The target was the ribonuclease P protein component of Streptococcus pyogenes serotype M1: MKKTYRVKREKDFQAIFKDGKSTANRKFVIYHLNRGQDHFRVGISVGKKIGNAVTRNAVKRKIRHVIMALGHQLKSEDFVVIARKGVESLEYQELQQNLHHVLKLAQLLEKGFESEEKH

The starting binder was an antibody Fv: VH: EVQLVQSGAEVKKPGSSVKVSCKASGGIFENYAFSWVRQAPGQGLEWMGGINLLLDTTNYAQKFQGRVTITADESTSTAYMELSSLRSEDTAVYYCARENLVNKTDPGSWGQGTLVTVSS VL: NFMLTQPHSVSESPGKTVTISCTRSSGSIASYNVYWYQQRPGSAPTTVIYRYDKRPSGVPDRFSGSIDSSSNSASLTISGLKTEDEADYYCQSSDYKVWYAVFGGGTKLTVL

Here is the predicted structure of the unmutated complex.
């Protein structure tokens, strides 16, 4: 994932956690904050309770892949994806479905792109 | 009504350890951060350390580093604080408090306190 | 690391207004949430203000919180003072990500 799509500075994480809106499902918590930007930026948090380093990196890689595949379907906000216990047992497709669901609940998907499904 | 219930008072000898429990009810346990705060007789509130269950981090006040261990058990919705190498100046009421990290309209809550008396 | 400084005591008459200050020694008061707790003798603390200026259900609207970036401080204001407001009051600031908290030294409010 290119550096321009990452939330990197500690001040930016703190601003998102402090002032951002939060939305959750069983596998993820999303914090998001609109800061008047041209594109999204994402931070990913996978804690030690999820597993060892190999497991955590595999979960992070799946999350990054889902986010980058959505691309411009995502609203231009800063957001942090926090993985919950149980996410480590999900295959890619199930993880994708759960992450898409919480992003939809958070209203982070552009309305027109949500309706691009067949029919 | 009561969201945090702490274990009962304890009388301890110098050099021993104490482990105080804080059982939470209501809400999703892993959405919270827990703090442990003590108050010696006639003194103010002193933060000892805390655990962020959402981000899975633990921090201790420098004064207690090396003597305090804070843990949580998600299966029982219980946070714990263990203080070792007890001294008479550790005589205090020990409180747990929690903050909802996901629902920002939840003001949080305090436990009832646990008196720990350290005497020979 | 930072400190939160409160006056040791304040006093005021019933019906009047009191303001209790909480000054942060370093870093911005506006960058982290601020809480206010009331503690009556022999009781556990209770939250009267959370997230700078929000009141829990059951806390009277005569309690209010504010911040002032120029003085790098938070304030608890109690209007229409009642004798039951006589208590110790503590401010707290916390770091959300790392979960690190600092308490002020506390303020004894006397209602004469």

Binder residues carry HC (heavy chain) or LC (light chain), while unprefixed residues belong to the target, and numbering is sequential along each chain. Every structure and outcome here was computed, and none was tested experimentally.

The site spanned strand residues, including V29, Y31 and I82, a helical stretch around Q14, F17 and K18, and the basic residues K48, K49 and R84. HC L54 and HC L55 lay against the strands, HC D56 hydrogen-bonded to the backbone of K48 and K49, and HC K104 to that of F17, K18 and G20. The light chain met E10, Q14, F17 and K18.

## Design 1: both CDR1 loops

HC I28D, LC A30Y and LC N33Y together underperformed the starting design in silico. HC D28 formed a salt bridge with R84, and both tyrosines rested against K18. However, LC position 30 and LC R51 lost hydrogen bonds to K18, and some packing on Q14 and F17 disappeared. The two rings may have displaced more than they added.

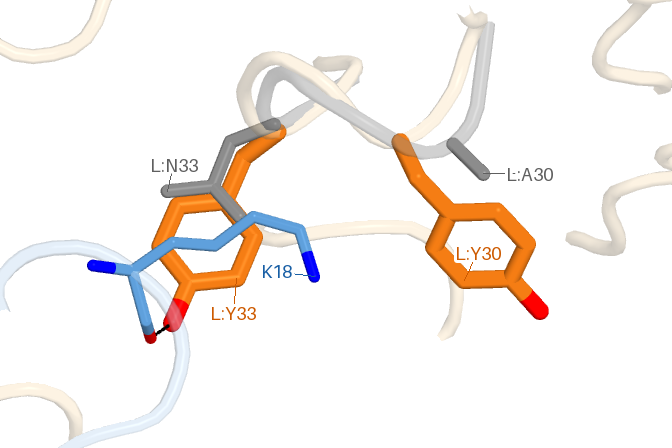
LC N33Y and LC A30Y beside K18, with old side chains gray, new ones orange and target residues blue. Throughout, dashed lines are the polar contacts of just the one model drawn; only those that persist from model to model count as bonds in the text.

## Design 2: CDR-H2 and CDR-H3

HC L53E, HC L54M, HC D56H and HC V102T brought a large predicted loss. The calculation could not place this binder reliably, so only the old contacts offered clues. HC L54 had covered V29, Y31 and I82, HC V102 had touched V29, and HC D56 had held the backbone at K48 and K49. Disturbing any of these could have been responsible.

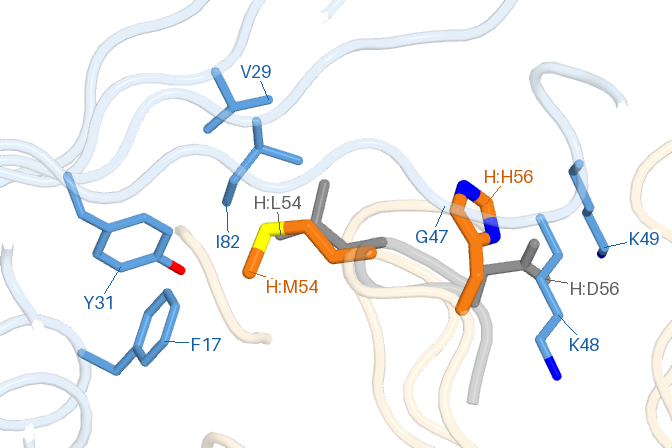
HC L54M and HC D56H with target residues including V29, Y31, K48, K49 and I82.

## Design 3: both CDR3 loops

The combination of HC V102Y, HC K104N, LC D95Q and LC K97N was strongly disfavored by the calculation, again without a trustworthy binding mode. Short, neutral asparagines would plausibly struggle to replace the backbone bonds made by HC K104 or the salt bridge from LC K97 to E10. Tyrosine may also have been too large beside V29.

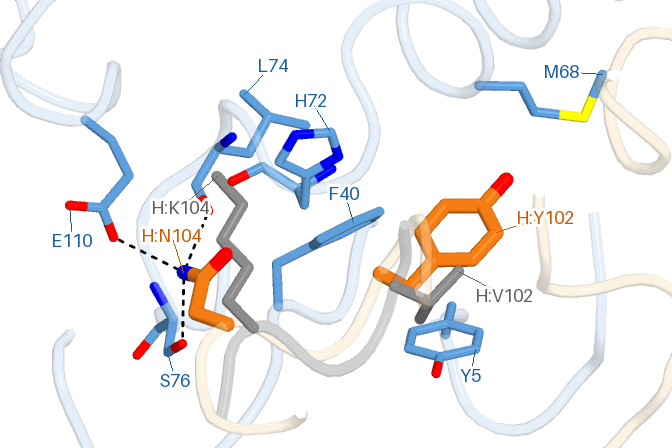
HC K104N and HC V102Y, with the old binder overlaid on the new pose near F40, M68, H72 and L74.

## Design 4: across the light chain

LC S31D, LC Y32Q, LC Y52D and LC K97R gave a predicted gain, and this design became the incumbent. LC Y52 had only grazed K18, whereas the aspartate formed a salt bridge with it. LC Q32 traded packing on Q14 for a backbone hydrogen bond to K18, although LC R51 lost its own bond there. LC R97 kept the E10 salt bridge and packed on E10 and F13 instead of F17. Better charge matching probably helped, but no mutation was isolated.

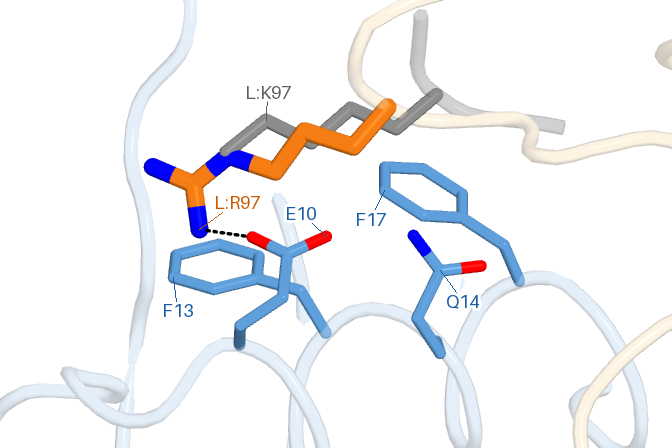
LC K97R with E10, F13, Q14 and F17.

## Design 5: two tryptophans and a leucine

HC N31W, HC K104L and LC Q32W underperformed the incumbent in silico. HC W31 leaned on A24 instead of hydrogen-bonding to R84, while LC W32 kept the backbone bond to K18. HC L104 lost the bonds to F17, K18 and G20. Backbone carbonyls near the end of a helix suit a positively charged donor, which leucine cannot supply, and that may explain part of the loss.

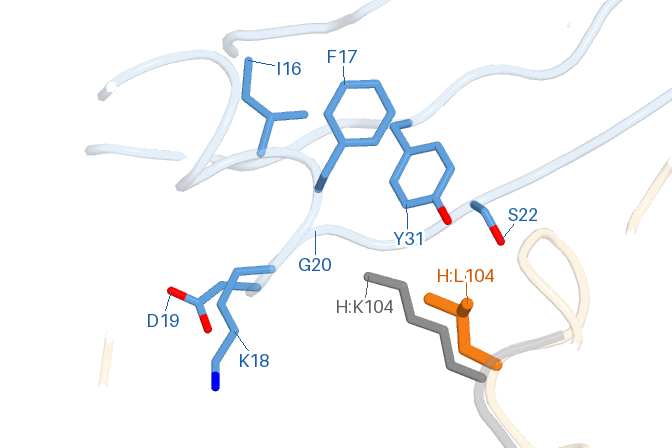
HC K104L with the stretch from I16 to G20, plus S22 and Y31.

## Design 6: CDR-L3 and HC 101

HC L101M, LC Y96D, LC R97S and LC W99R were probably disfavored by the calculation. HC M101 preserved the backbone bond to Y31, and LC R99 only brushed E10. LC D96 exchanged packing on F17 for a backbone bond to Q14, and LC S97 offered E10 a hydrogen bond in place of packing and a salt bridge. HC L55 also left F17, so thinner coverage of the helix may have mattered.

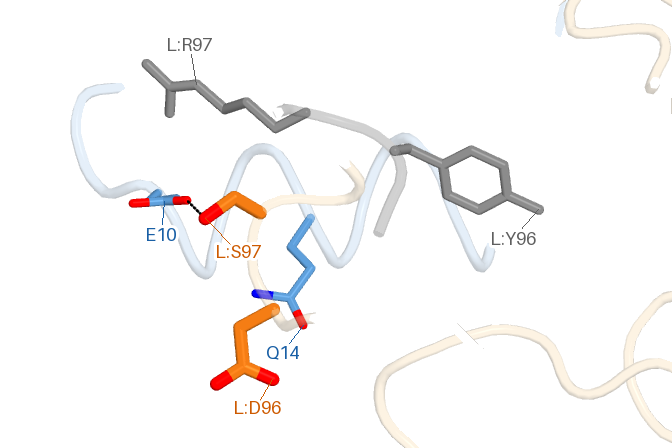
LC Y96D and LC R97S near E10 and Q14, with the old binder overlaid on the new pose.

## Design 7: HC 31 and CDR-L3

With HC N31D, LC V98G and LC W99R, the design outperformed the incumbent in silico and replaced it. The hydrogen bond from HC N31 to R84 became a salt bridge, with almost no change in side-chain size. That was the most visible explanation, since neither light-chain position held a steady target contact before or after, but an effect on loop shape remained possible.

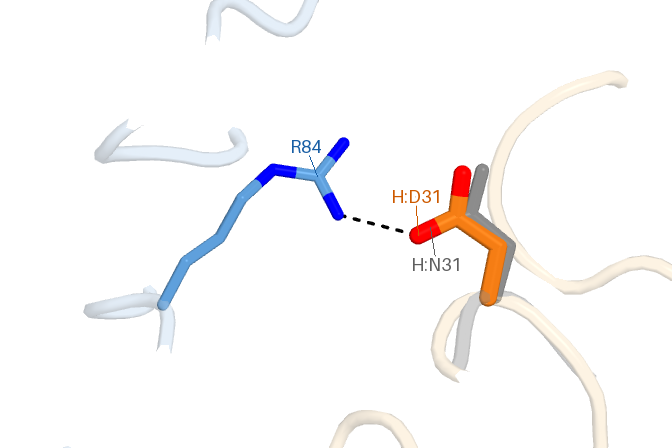
HC N31D beside R84.

## Design 8: HC 101, LC 32 and LC 97

HC L101I, LC Q32M and LC R97S were neutral in silico and were not kept. HC I101 still bonded to Y31 through its backbone. LC M32 retained packing on Q14 but lost the hydrogen bonds that the incumbent's glutamine made to Q14 and K18. LC S97 gave up E10 for a backbone bond to Q14, suggesting that the salt bridge was dispensable.

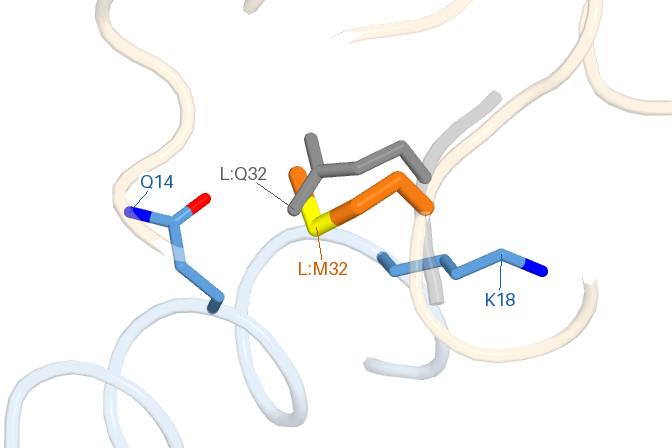
LC Q32M with Q14 and K18.

## Design 9: a proline and a tyrosine

The calculation disfavored HC K104P with LC S94Y. LC position 94 made no lasting target contact in either form. HC P104 lost the lysine's backbone bonds and its packing on Y31, and scarcely reached S22. Proline donates no hydrogen bonds and restricts the loop, making it the likelier cause.

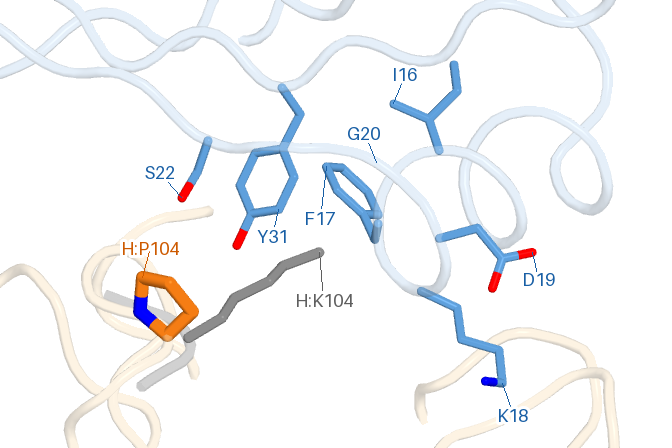
HC K104P with target residues including F17, K18, G20, S22 and Y31.

## Design 10: two heavy-chain aspartates

HC D31E and HC D56W produced a large predicted loss. HC E31 maintained the salt bridge with R84. HC W56 still lay against K49 but no longer bonded to the backbone of K48 and K49, and other polar contacts to K49, K18 and E10 went too. The simplest inference was that this backbone suited a small hydrogen-bond acceptor much better than a bulky indole.

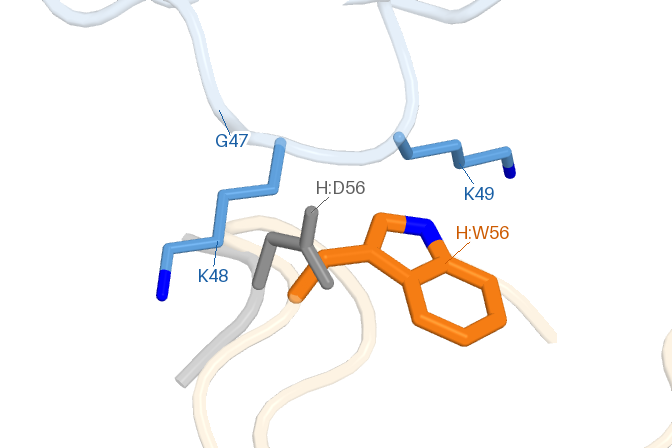
HC D56W beside G47, K48 and K49.

## Design 11: HC 104 and LC 52

HC K104H and LC D52E left the prediction essentially unchanged, so the incumbent stayed. LC E52 kept the K18 salt bridge and added packing. HC H104 lost the backbone bonds but remained against Y31 and hydrogen-bonded to it. A different polar contact could apparently compensate, perhaps with help from the glutamate.

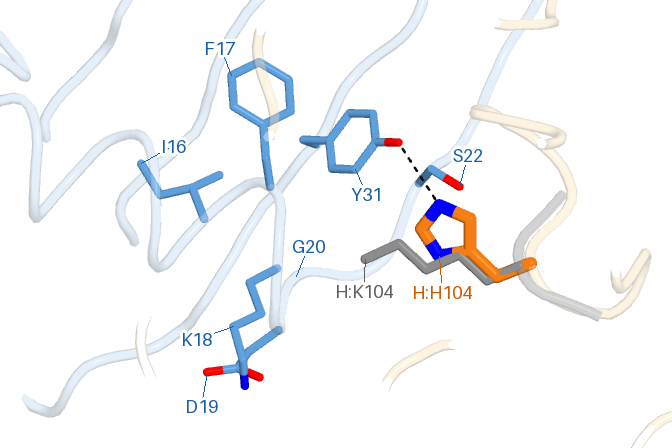
HC K104H with Y31, S22 and residues I16 to G20.

## Design 12: HC 104, LC 32 and LC 97

HC K104N, LC Q32V and LC R97K underperformed by a wide margin in silico. LC K97 retained the E10 salt bridge, and LC V32 kept the backbone bond to K18 while losing Q14. HC N104 only skimmed G20 and S22, with neither the backbone bonds nor the Y31 contact, and HC L54 also came off Y31. Asparagine may have been too short, though the other mutations could have contributed.

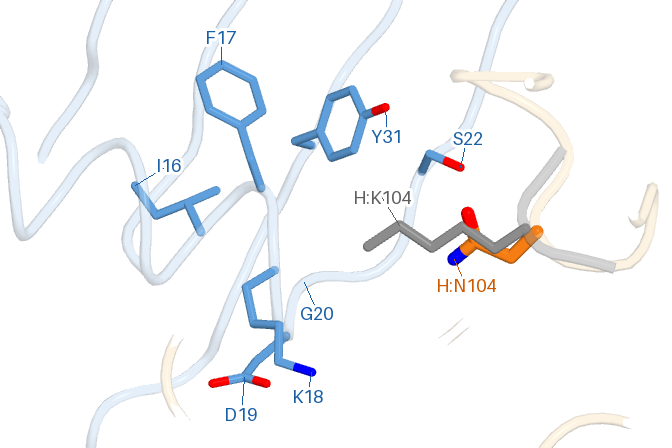
HC K104N with target residues including F17, K18, G20, S22 and Y31.

## Design 13: HC 55 and LC 30

HC L55Y and LC A30E made no clear predicted difference and were not carried forward. HC Y55 reached F17 as well as I82, and LC E30 kept the backbone bond to K18. HC K104 lost its bond to K18 and LC R97 its packing on E10, possibly offsetting the added contact.

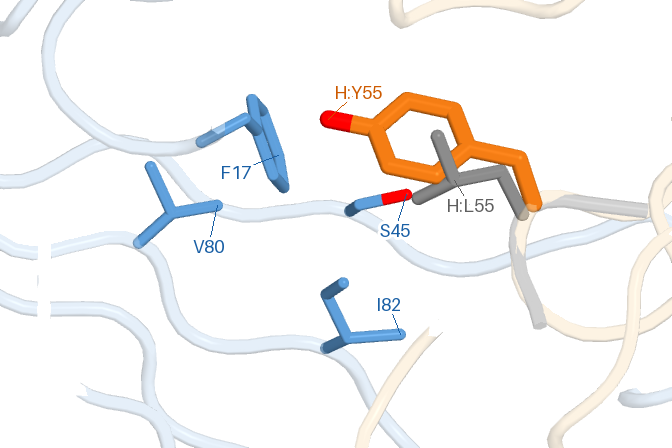
HC L55Y among F17, S45, V80 and I82.

## Design 14: CDR-L1 and LC 97

LC Q32Y, LC N33F and LC R97K roughly tied in silico with the incumbent, which stayed. The rings packed on Q14 and K18 respectively, and LC K97 still paired with E10. The glutamine's hydrogen bonds vanished, as did those from HC K104 to F17 and K18, so packing may simply have replaced polar contacts.

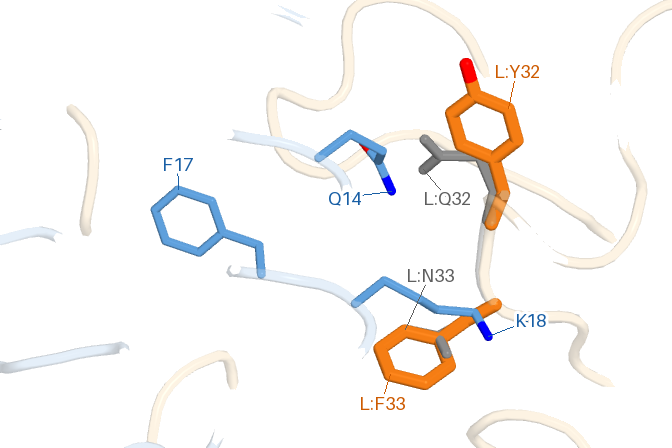
LC Q32Y and LC N33F with Q14, F17 and K18.

## Design 15: LC 33 and LC 96

LC N33S and LC Y96D yielded a slight predicted gain and were kept. Both positions sat at the fringe before and after, near K18 and Q14 respectively. LC R97 gained a backbone bond to Q14 and lost its E10 salt bridge. These contacts did not clearly explain the gain.

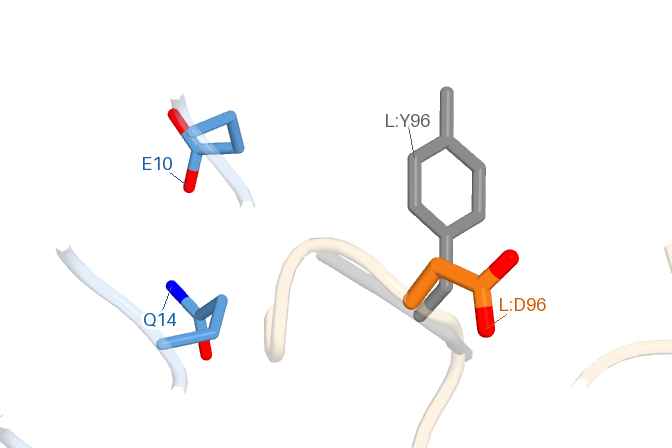
LC Y96D near E10 and Q14.

## What the predictions favored

Design 15 was the best overall and far outperformed the start in silico: VH: EVQLVQSGAEVKKPGSSVKVSCKASGGIFEDYAFSWVRQAPGQGLEWMGGINLLLDTTNYAQKFQGRVTITADESTSTAYMELSSLRSEDTAVYYCARENLVNKTDPGSWGQGTLVTVSS VL: NFMLTQPHSVSESPGKTVTISCTRSSGSIADQSVYWYQQRPGSAPTTVIYRDDKRPSGVPDRFSGSIDSSSNSASLTISGLKTEDEADYYCQSSDDRGRYAVFGGGTKLTVL

It carried HC N31D and the LC mutations S31D, Y32Q, N33S, Y52D, Y96D, K97R, V98G and W99R.

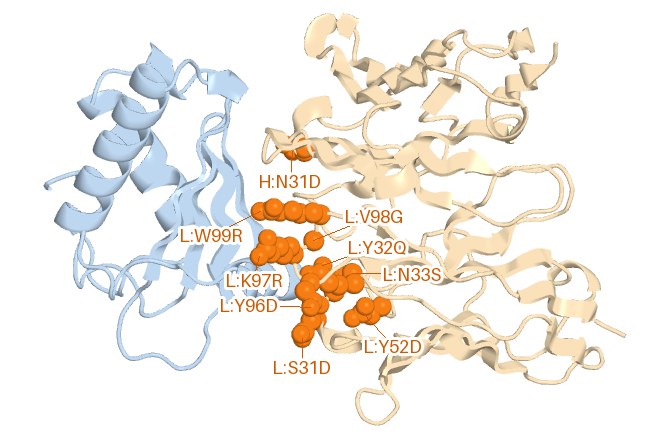
The final complex, with the target pale blue, the binder pale orange and side chains that differ from the start as orange spheres.

The predictions favored a hydrophobic center with polar anchors around it. HC L54, HC L55 and HC V102 covered F17, V29, Y31 and I82, while the backbones of HC L101 and HC V102 bonded to Y31 and S22. The best designs kept aspartate at HC 56 against the backbone of K48 and K49, and lysine at HC 104 against that of F17, K18 and G20, with histidine apparently tolerated there. Acids at HC 31 and LC 52, facing R84 and K18, each accompanied a predicted gain.

LC 32 and LC 97 accepted several side chains, and extra aromatic packing brought no net predicted benefit. The calculations argued against histidine or tryptophan at HC 56 and against leucine, proline or asparagine at HC 104, although each was tested only alongside other mutations.